The site on ADP-heptose--LPS heptosyltransferase 2 from Burkholderiales posed a problem of charge and shape. It was built mostly from loops rich in arginine and lysine, with prolines, histidines and aromatic rings scattered among them, so a binder had to accommodate long, positively charged side chains right beside small nonpolar surfaces.

Target sequence: MPTLPSVSCDPARNCAIYISGGIGDGVLSMVFAQALAEQTGGTVSLLLTQKEPAQELFRSQPYVREVISLRTENGLRGWERISRVRQILADRAFDTLFFFTFRPHVALAARLAGIPRRIGFLRMHQPHFAALLTHRLWVRSKGTPHPDIYTWLPLLYAKAGYQCKPRYPSLVCNDSASSKAIQLCPPHSRTVGFGLNGSRPYKRYGGKAFAEVARILHARDSELRFVLVGGPDVQHIAQEMRASLPESIALLDTTQQVTNICDSHALIAHCSVFVSNDSMGMHIAVAHEIPTIGLFGATPVMRHVPWLHPIESAVKGDMAGIAPETVAEAIWQRLEEASPRALPTHPADRPQTGADNALLLK

Starting design, an 80-residue minibinder: SSAARRAKVRRQLAAAVKSQFGLSPDAPSTVKSGVDDEGEDYLEARVPRPSGDLVVEVETWDVLDAIADGDFRPALASAR

Predicted structure:
């Protein structure tokens, strides 16, 4: 009998997943965290390096047992950092640590904490880290895009004796955020969401460019609803978009009301089509099976993400090289292809019987 | 050899950023290192432009992987 399949079905298994990188990398990973949790007792713990409050989104997921921050402060480095991570890990008695991202200091800390199963990737030219992992997928990145999680994780799962069965939606909105989103953005069947966030100016399409997209779409269908989604740091972009459009074109600007990423998450779930800079909002929309237009100016285009329709700039490194007409046409095509999708409901209005769970999320 | 290796890594990052952004290889640039709140080493490439400095931050580990792989696309996709 293979021991890994019987061990992976043990409901007492205490599994954790390490994910580093930006919040978008975390969001992108959640469908795989869900798939692992479904095989390991229903929940997994996450070891994350993203900033607060970004980690709150992940804590809200029913398949997440605990979010553990591996952020350090005040210059912990070298052995002090490894020792701190080891101490954090030792307090939880994990039997398995899954590296969606490999970092040798975390892997060493996990070995020193006595975690018996350490599962991750290694590059072919870095064999000196081999002893840090118990289950290794040797990867050659040349000719294979990285981090292509949809390519690498299924192979890593198989190497460790797990199945990789992605299931959507891969994110669930919490009740507080859902209630707030209904108040701010009542259900509507033809909503175009504009994701204004971008971590750096070079990643941002900008308010004037988004305004021109909205103008073109409005000229084709004046009944479309336009929703602006983003946090406090992009309120000025929302204001620029408003100022660039006549008052006859309504914009539902939620940026002043959003207090955390969970709010943005719930608002994105209300959209029929989402257009976004290369940022976390793009991946949130994909997690809800929402057709998503992704705008790639200087960052490498992502081409193999489900529901994602990328547009690459004609001018390398410049978001302004993405013509608003091209964006509007891509949005229009998605609106005309739109299939019926259940509109979000207020948590208080949901059916209270268990019979409806067989109809949800299939 | 450590300082020379660090200088080469910085030059390779700067070249990759200029290439990705369609800039001249001869465009002036600086690269500095730092440590973020999580203790992660990062490299910051800065390229002056009339519209404002282009600033790209990448974890040092991702840069080293990109050099070893001969492909900066993953590191630039994860840039902050």
């Amino acid at each position: 009998m293979p021991t890994l399949p019987s061990v992976s079905c043990d409901p007492a298994r205490n599994c954790a997943i390490y994910i580093s990188g930006g919040i978008g990398d975390g969001v992108l990973s959640m469908v795989f965290a869900q798939a692992l949790a479904e095989q390991t007792g229903g929940t997994v713990s996450l070891l994350l390096t993203q900033k607060e409050p970004a980690q709150e989104l992940f804590r809200s997921q029913p398949y997440v047992r605990e979010v553990i921050s591996l952020r350090t402060e005040n210059g912990l480095r070298g052995w002090e950092r490894i020792s701190r991570v080891r101490q954090i890990l030792a307090d939880r008695a994990f039997d398995t640590l899954f590296f969606f991202t490999f970092r040798p200091h975390v892997a060493l800390a996990a070995r020193l904490a006595g975690i018996p199963r350490r599962i991750g990737f290694l590059r072919m030219h870095q064999p000196h880290f081999a002893a840090l992992l118990t289950h290794r997928l040797w990867v050659r990145s040349k000719g294979t895009p990285h981090p292509d999680i949809y390519t690498w994780l299924p192979l890593l799962y198989a190497k460790a004796g797990y199945q990789c069965k992605p299931r959507y939606p891969s994110l669930v909105c919490n009740d507080s955020a859902s209630s707030k989103a209904i108040q701010l953005c009542p259900p509507h069947s033809r909503t175009v969401g504009f994701g204004l966030n971008g971590s750096r100016p070079y990643k941002r399409y900008g308010g004037k460019a988004f305004a021109e997209v909205a103008r073109i779409l409005h000229a084709r269908d004046s009944e479309l609803r336009f929703v602006l989604v983003g946090g406090p740091d992009v309120q000025h972009i929302a204001q620029e978009m408003r100022a660039s459009l006549p008052e006859s074109i309504a914009l539902l600007d939620t940026t002043q009301q959003v207090t955390n990423i969970c709010d943005s998450h719930a608002l994105i779930a209300h959209c029929s089509v989402f257009v976004s800079n290369d940022s976390m909002g793009m991946h949130i929309a994909v997690a809800h099976e929402i057709p998503t237009i992704g705008l790639f100016g200087a960052t490498p285009v992502m081409r193999h993400v489900p529901w994602l329709h990328p547009i690459e700039s004609a001018v390398k490194g410049d978001m302004a090289g993405i013509a608003p007409e091209t964006v509007a046409e891509a949005i229009w095509q998605r609106l005309e292809e739109a299939s019926p999708r259940a509109l979000p409901t207020h948590p208080a209005d949901r059916p209270q019987t268990g019979a409806d769970n067989a109809l949800l999320l299939k | 050899s450590s300082a020379a290796r660090r200088a080469k890594v910085r030059r390779q990052l700067a070249a990759a950023v200029k290439s990705q952004f369609g800039l001249s290889p001869d465009a002036p640039s600086t690269v500095k290192s730092g440590v973020d709140d999580e203790g992660e080493d990062y490299l910051e490439a800065r390229v002056p432009r009339p519209s404002g400095d282009l600033v790209v931050e990448v974890e040092t580990w991702d840069v080293l992987d990109a050099i070893a792989d001969g492909d900066f696309r993953p590191a630039l996709a994860s840039a902050r």

Nothing was measured in the lab; the structures and the effect of each mutation were all computed predictions.

In the starting model, the binder's strands faced target Arg77, Arg81, Arg103 and Arg200. Its second helix ran past target Arg123, His125 and Ser141, while its first and third helices met the region around target Tyr202, Ala298 and Pro300. Each candidate was made from the running best and compared with it.

Introduced together, Glu38→Gln and Glu57→Arg were a neutral change for predicted binding. In a binder loop, Glu38 had formed a salt bridge with target Arg71 and a backbone hydrogen bond with Thr72, whereas the glutamine lay against target Thr49 and hydrogen-bonded to it. On the third strand, position 57 traded a salt bridge with target Arg200 for a positive charge close to it. Neither salt bridge appeared essential, although the new contact may have offset a loss. The starting design remained the running best.

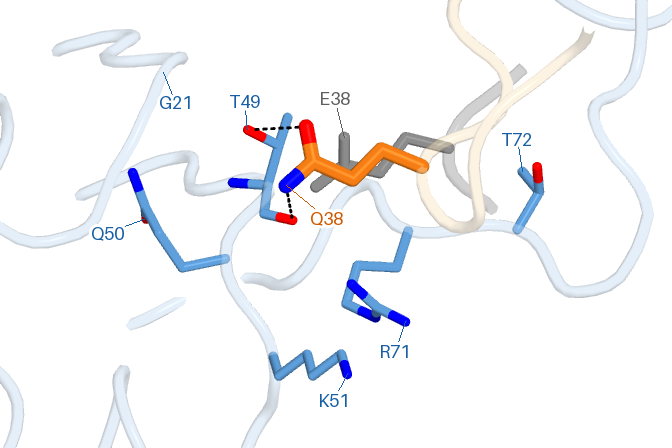
Glu38→Gln near target Thr49, Arg71 and Thr72, with the old side chain in gray, the new one in orange and target residues in blue. Each close-up shows one of several predicted models, with close polar atoms joined by dashes; the description keeps to bonds found in a majority of the models.

For Ala79→Gln, the model returned essentially unaltered binding. Ala79, in the binder's third helix, had hydrogen-bonded through its backbone to target Lys203, while the glutamine only grazed target Gly22, Ser199, Arg200 and Tyr202. Elsewhere, binder Asp37 gained a backbone hydrogen bond to target Gly75, and binder Leu76 slipped off target Pro300. The longer side chain found no firm partner, and the mutation was not kept.

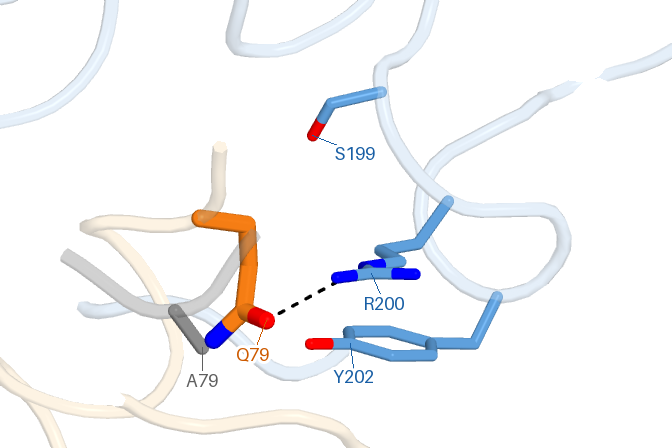
Ala79→Gln beside target Ser199, Arg200 and Tyr202.

Introducing Leu76→Gln brought a steep decline in predicted binding. The leucine, also in the third helix, had rested against target Pro300, a natural partner for a hydrocarbon side chain. The candidate could not be placed reliably on the target, so its new contacts were unknown. A polar amide was plausibly a poor substitute in this nonpolar spot.

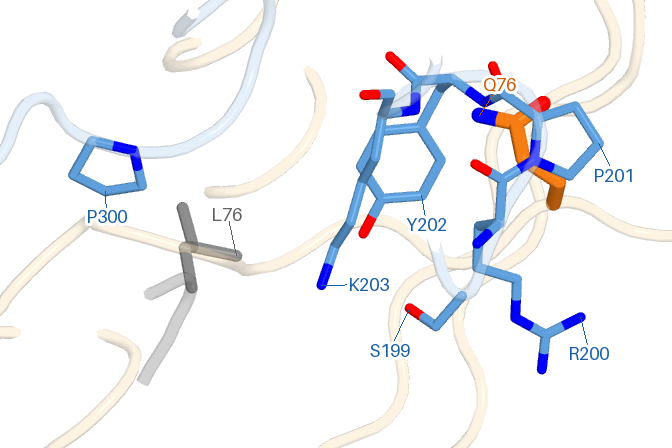
Leu76→Gln, laid onto the earlier design's pose, with target Arg200, Tyr202, Lys203 and Pro300.

Phe21→Arg with Glu38→Gln was expected to leave the binder holding the target far less tightly. Phe21, in the first helix, had nestled against target Tyr202, Ala298 and Gly317, and loop residue Glu38 had paired with target Arg71. No trustworthy complex emerged. Since Glu38→Gln had been tolerated in another pairing, suspicion fell on replacing the aromatic ring with a charge, though that mutation was not tested alone.

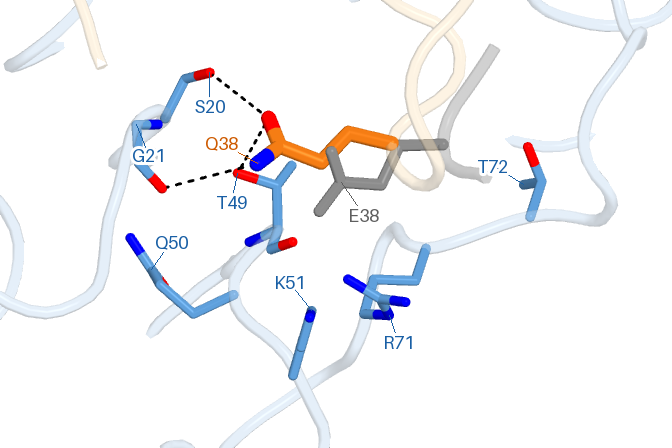
Glu38→Gln among target Thr49, Gln50, Lys51, Arg71 and Thr72.

The candidate carrying Ala68→Thr underperformed the running best in the prediction. Ala68, in the second helix, had sat against target His125, whereas threonine made only glancing contact with His125 and Lys142. Binder Gln20 and Leu76 also lost their packing against target Ala298 and Pro300, respectively. A branched side chain, less suited to a helix than alanine, may have disturbed a close fit.

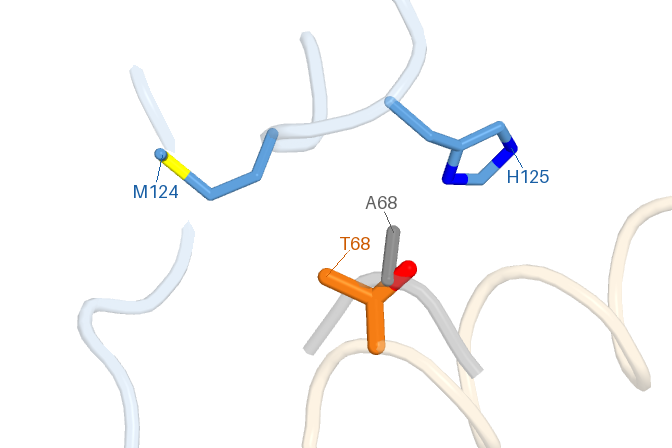
Ala68→Thr next to target Met124 and His125.

With Glu40→Ala installed, the candidate was modelled as an equivalent binder. The second-strand glutamate had formed a salt bridge with target Arg81, and alanine had no lasting contact there. Binder Gln20 again stopped packing against target Ala298. Both interactions therefore looked dispensable, but with nothing gained, the starting design stayed in place.

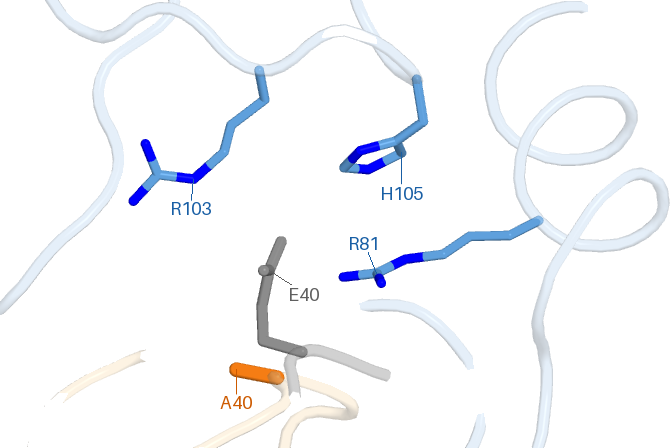
Glu40→Ala with target Arg81, Arg103 and His105.

Brought in as a pair, Ser19→Trp and Pro74→Leu were a setback for predicted binding. In the first helix, a backbone hydrogen bond from Ser19 to target Lys316 gave way to tryptophan packing against that lysine. In the third helix, leucine kept the proline's contact with target His146 and also reached Pro300. Meanwhile, binder Gln20 and Leu76 lost their packing against the target. The added bulk may have displaced existing contacts, but the cost could not be assigned to either mutation.

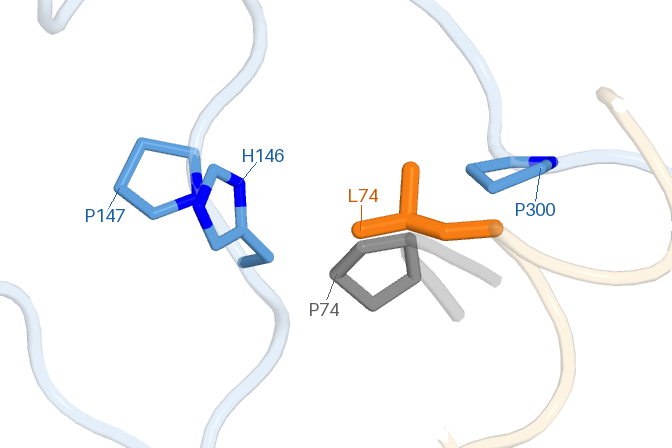
Pro74→Leu beside target His146, Pro147 and Pro300.

For Leu76→Ala, the model reported severely impaired binding. The mutation cut the third-helix side chain that had touched target Pro300 down to a methyl group, and no dependable arrangement of the complex was found. Taken with the glutamine result, this suggested that position 76 needed size as well as nonpolar character.

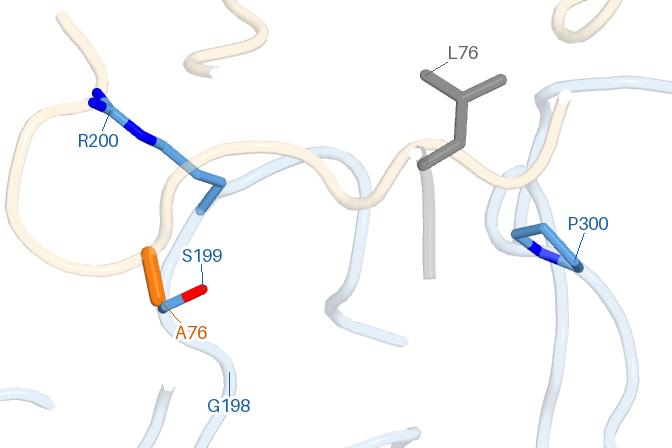
Leu76→Ala, laid onto the earlier design's pose, with target Ser199, Arg200 and Pro300.

Combining Phe21→Asn with Glu40→Ala produced a large drop in computed binding. The pair removed the first-helix ring that met target Tyr202, Ala298 and Gly317, along with the strand charge that met Arg81, and the binder's placement became uncertain. Because Glu40→Ala alone had been neutral, the loss pointed to position 21. Both candidates with a polar residue there had fared badly, consistent with phenylalanine acting as a hydrophobic anchor.

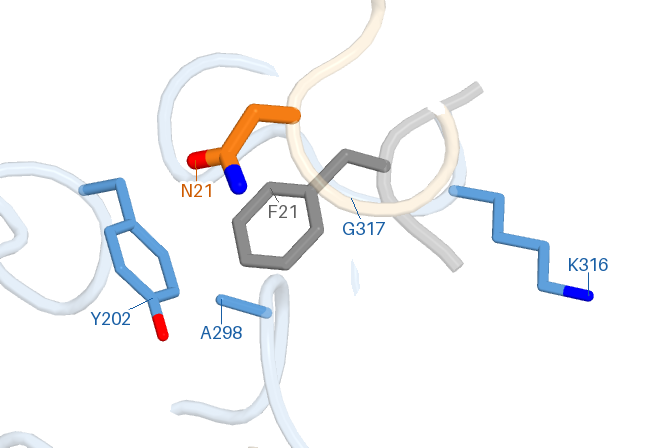
Phe21→Asn among target Tyr202, Ala298, Lys316 and Gly317.

Asp69→Leu was predicted to leave the binder attached less tightly. The second-helix aspartate had touched target Ser141 and formed a salt bridge with Arg123. Leucine still leaned on the arginine but could not answer its charge, and it lost the serine. Packing of binder Gln20 against target Ala298, and of binder Pro74 against target His146, also disappeared. This patch seemed to prefer a polar partner, and the starting design was retained.

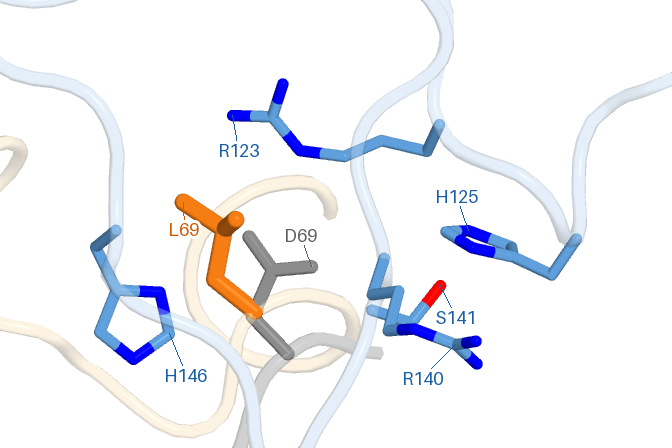
Asp69→Leu near target Arg123, His125 and Ser141.

The candidate with Asp69→Glu outperformed the running best by a wide predicted margin. Longer by one methylene, glutamate gave up the salt bridge with target Arg123, lay against His125 and hydrogen-bonded to both the side chain and backbone of Ser141. Nearby, binder Asp71 and Arg73 also gained hydrogen bonds to that serine, and Asp71 settled against target Lys142. The Gln20 and Pro74 contacts lost with leucine were lost here too, so they were unlikely to explain either result. Extra reach, combined with a group able to accept hydrogen bonds, apparently organized a polar network along this target loop. The candidate became the running best.

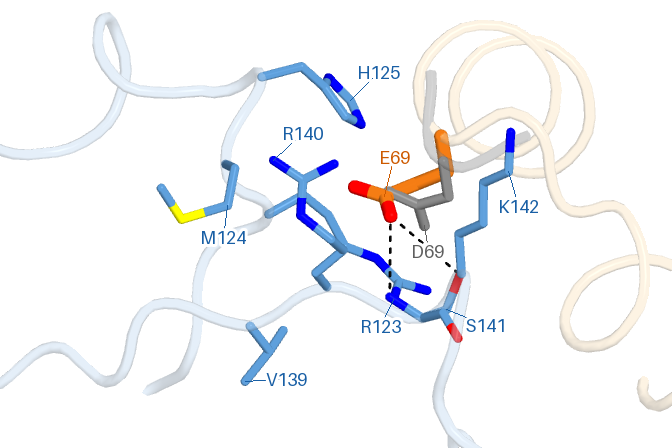
Asp69→Glu with target Arg123, His125, Ser141 and Lys142.

With Pro74→Tyr added to that design, the model gave a far inferior binder. The third-helix proline now rested against target Pro147, whereas tyrosine met His146. Binder Val35 gained contact with target Arg77, but binder Val55 left target Arg200, and binder Ala79 lost its backbone hydrogen bond to target Lys203. As the earlier leucine candidate had hinted, a larger residue without proline's backbone constraint may have shifted the binder's seating. Pro74 was kept.

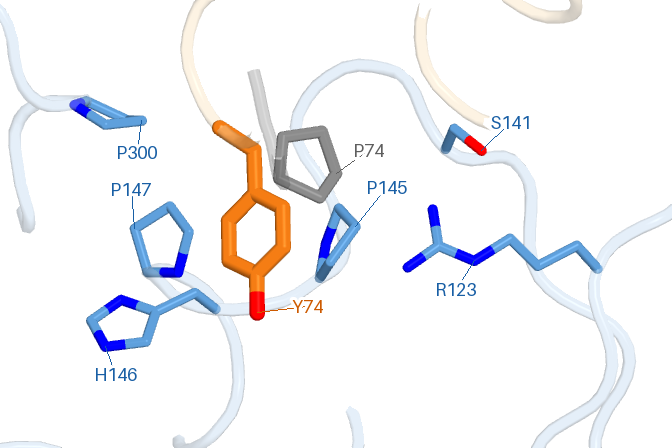
Pro74→Tyr near target Pro145, His146, Pro147 and Pro300.

Introduced into the second helix, Leu64→Ile and Asp65→Asn were an improvement for predicted binding. Position 64 had no persistent target contact before or after. Asp65 had formed a salt bridge with target Arg123 and a hydrogen bond with His125; asparagine lost the bridge but packed against His125 and hydrogen-bonded to both it and Gln126. Binder Glu69 took over the pairing with target Arg123, and binder Trp61 spread onto target Phe102 and Gln126. A neutral amide may have freed the arginine for the glutamate, though an indirect contribution from isoleucine could not be excluded. Both mutations were carried forward.

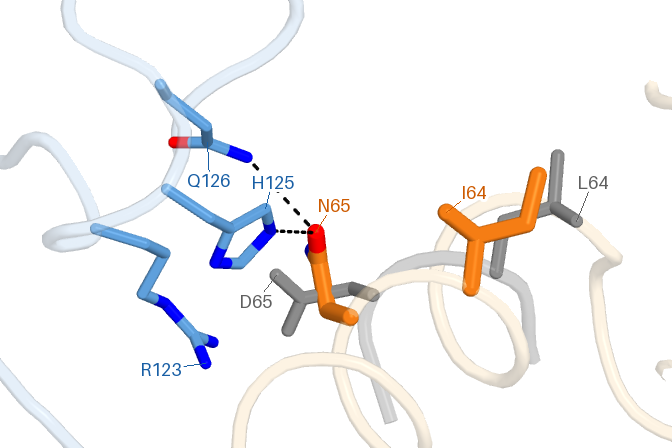
Asp65→Asn and Leu64→Ile with target Arg123, His125 and Gln126.

For Leu76→Phe, the model indicated improved binding. Leucine had packed against target Pro300 from the third helix, while the ring only brushed Ala298, Thr299 and Pro300. Binder Arg80 gained a backbone hydrogen bond to target Tyr202. The ring's light contacts did not explain the gain. Given the glutamine and alanine results, a large hydrophobic residue here may have helped position the helix itself. The mutation was kept.

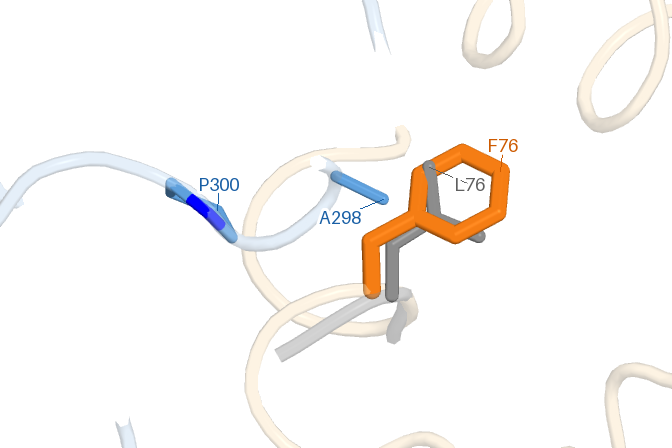
Leu76→Phe beside target Ala298 and Pro300.

The best design overall combined Leu64→Ile, Asp65→Asn, Asp69→Glu and Leu76→Phe. It was predicted to bind far better than the start, and its interface was modelled with confidence.

Final sequence: SSAARRAKVRRQLAAAVKSQFGLSPDAPSTVKSGVDDEGEDYLEARVPRPSGDLVVEVETWDVINAIAEGDFRPAFASAR

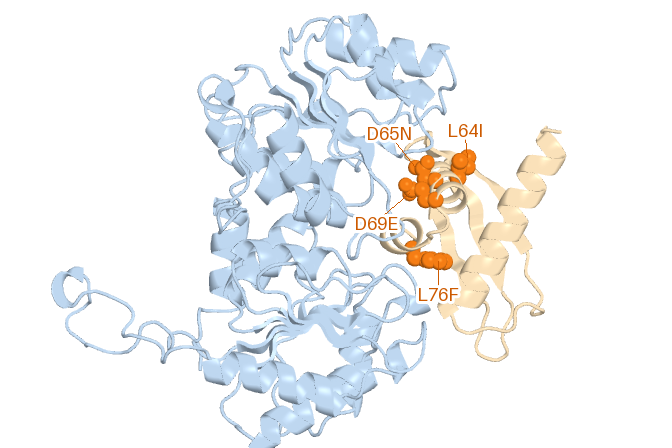
The whole final complex, with the target in pale blue, the binder in pale orange and the side chains that differ from the start as orange spheres.

The predictions favored a binder that combined hydrophobic support with well-placed polar groups. Near target Tyr202, Ala298 and Pro300, that meant phenylalanine at binder position 21 and a large nonpolar residue at 76, where phenylalanine was the best tried. Around target Arg123, His125 and Ser141, it meant glutamate at binder position 69, a small alanine at 68, and asparagine at 65 together with isoleucine at 64. Binder Trp61 packed broadly nearby but was never varied, and proline was preferred at 74.

Acidic binder residues complemented the target's arginines, yet the salt bridges from positions 38, 40 and 57 could be lost with little predicted effect. The changes to avoid were polar residues at 21 or 76, a small one at 76, leucine at 69, threonine at 68 and bulky replacements for Pro74.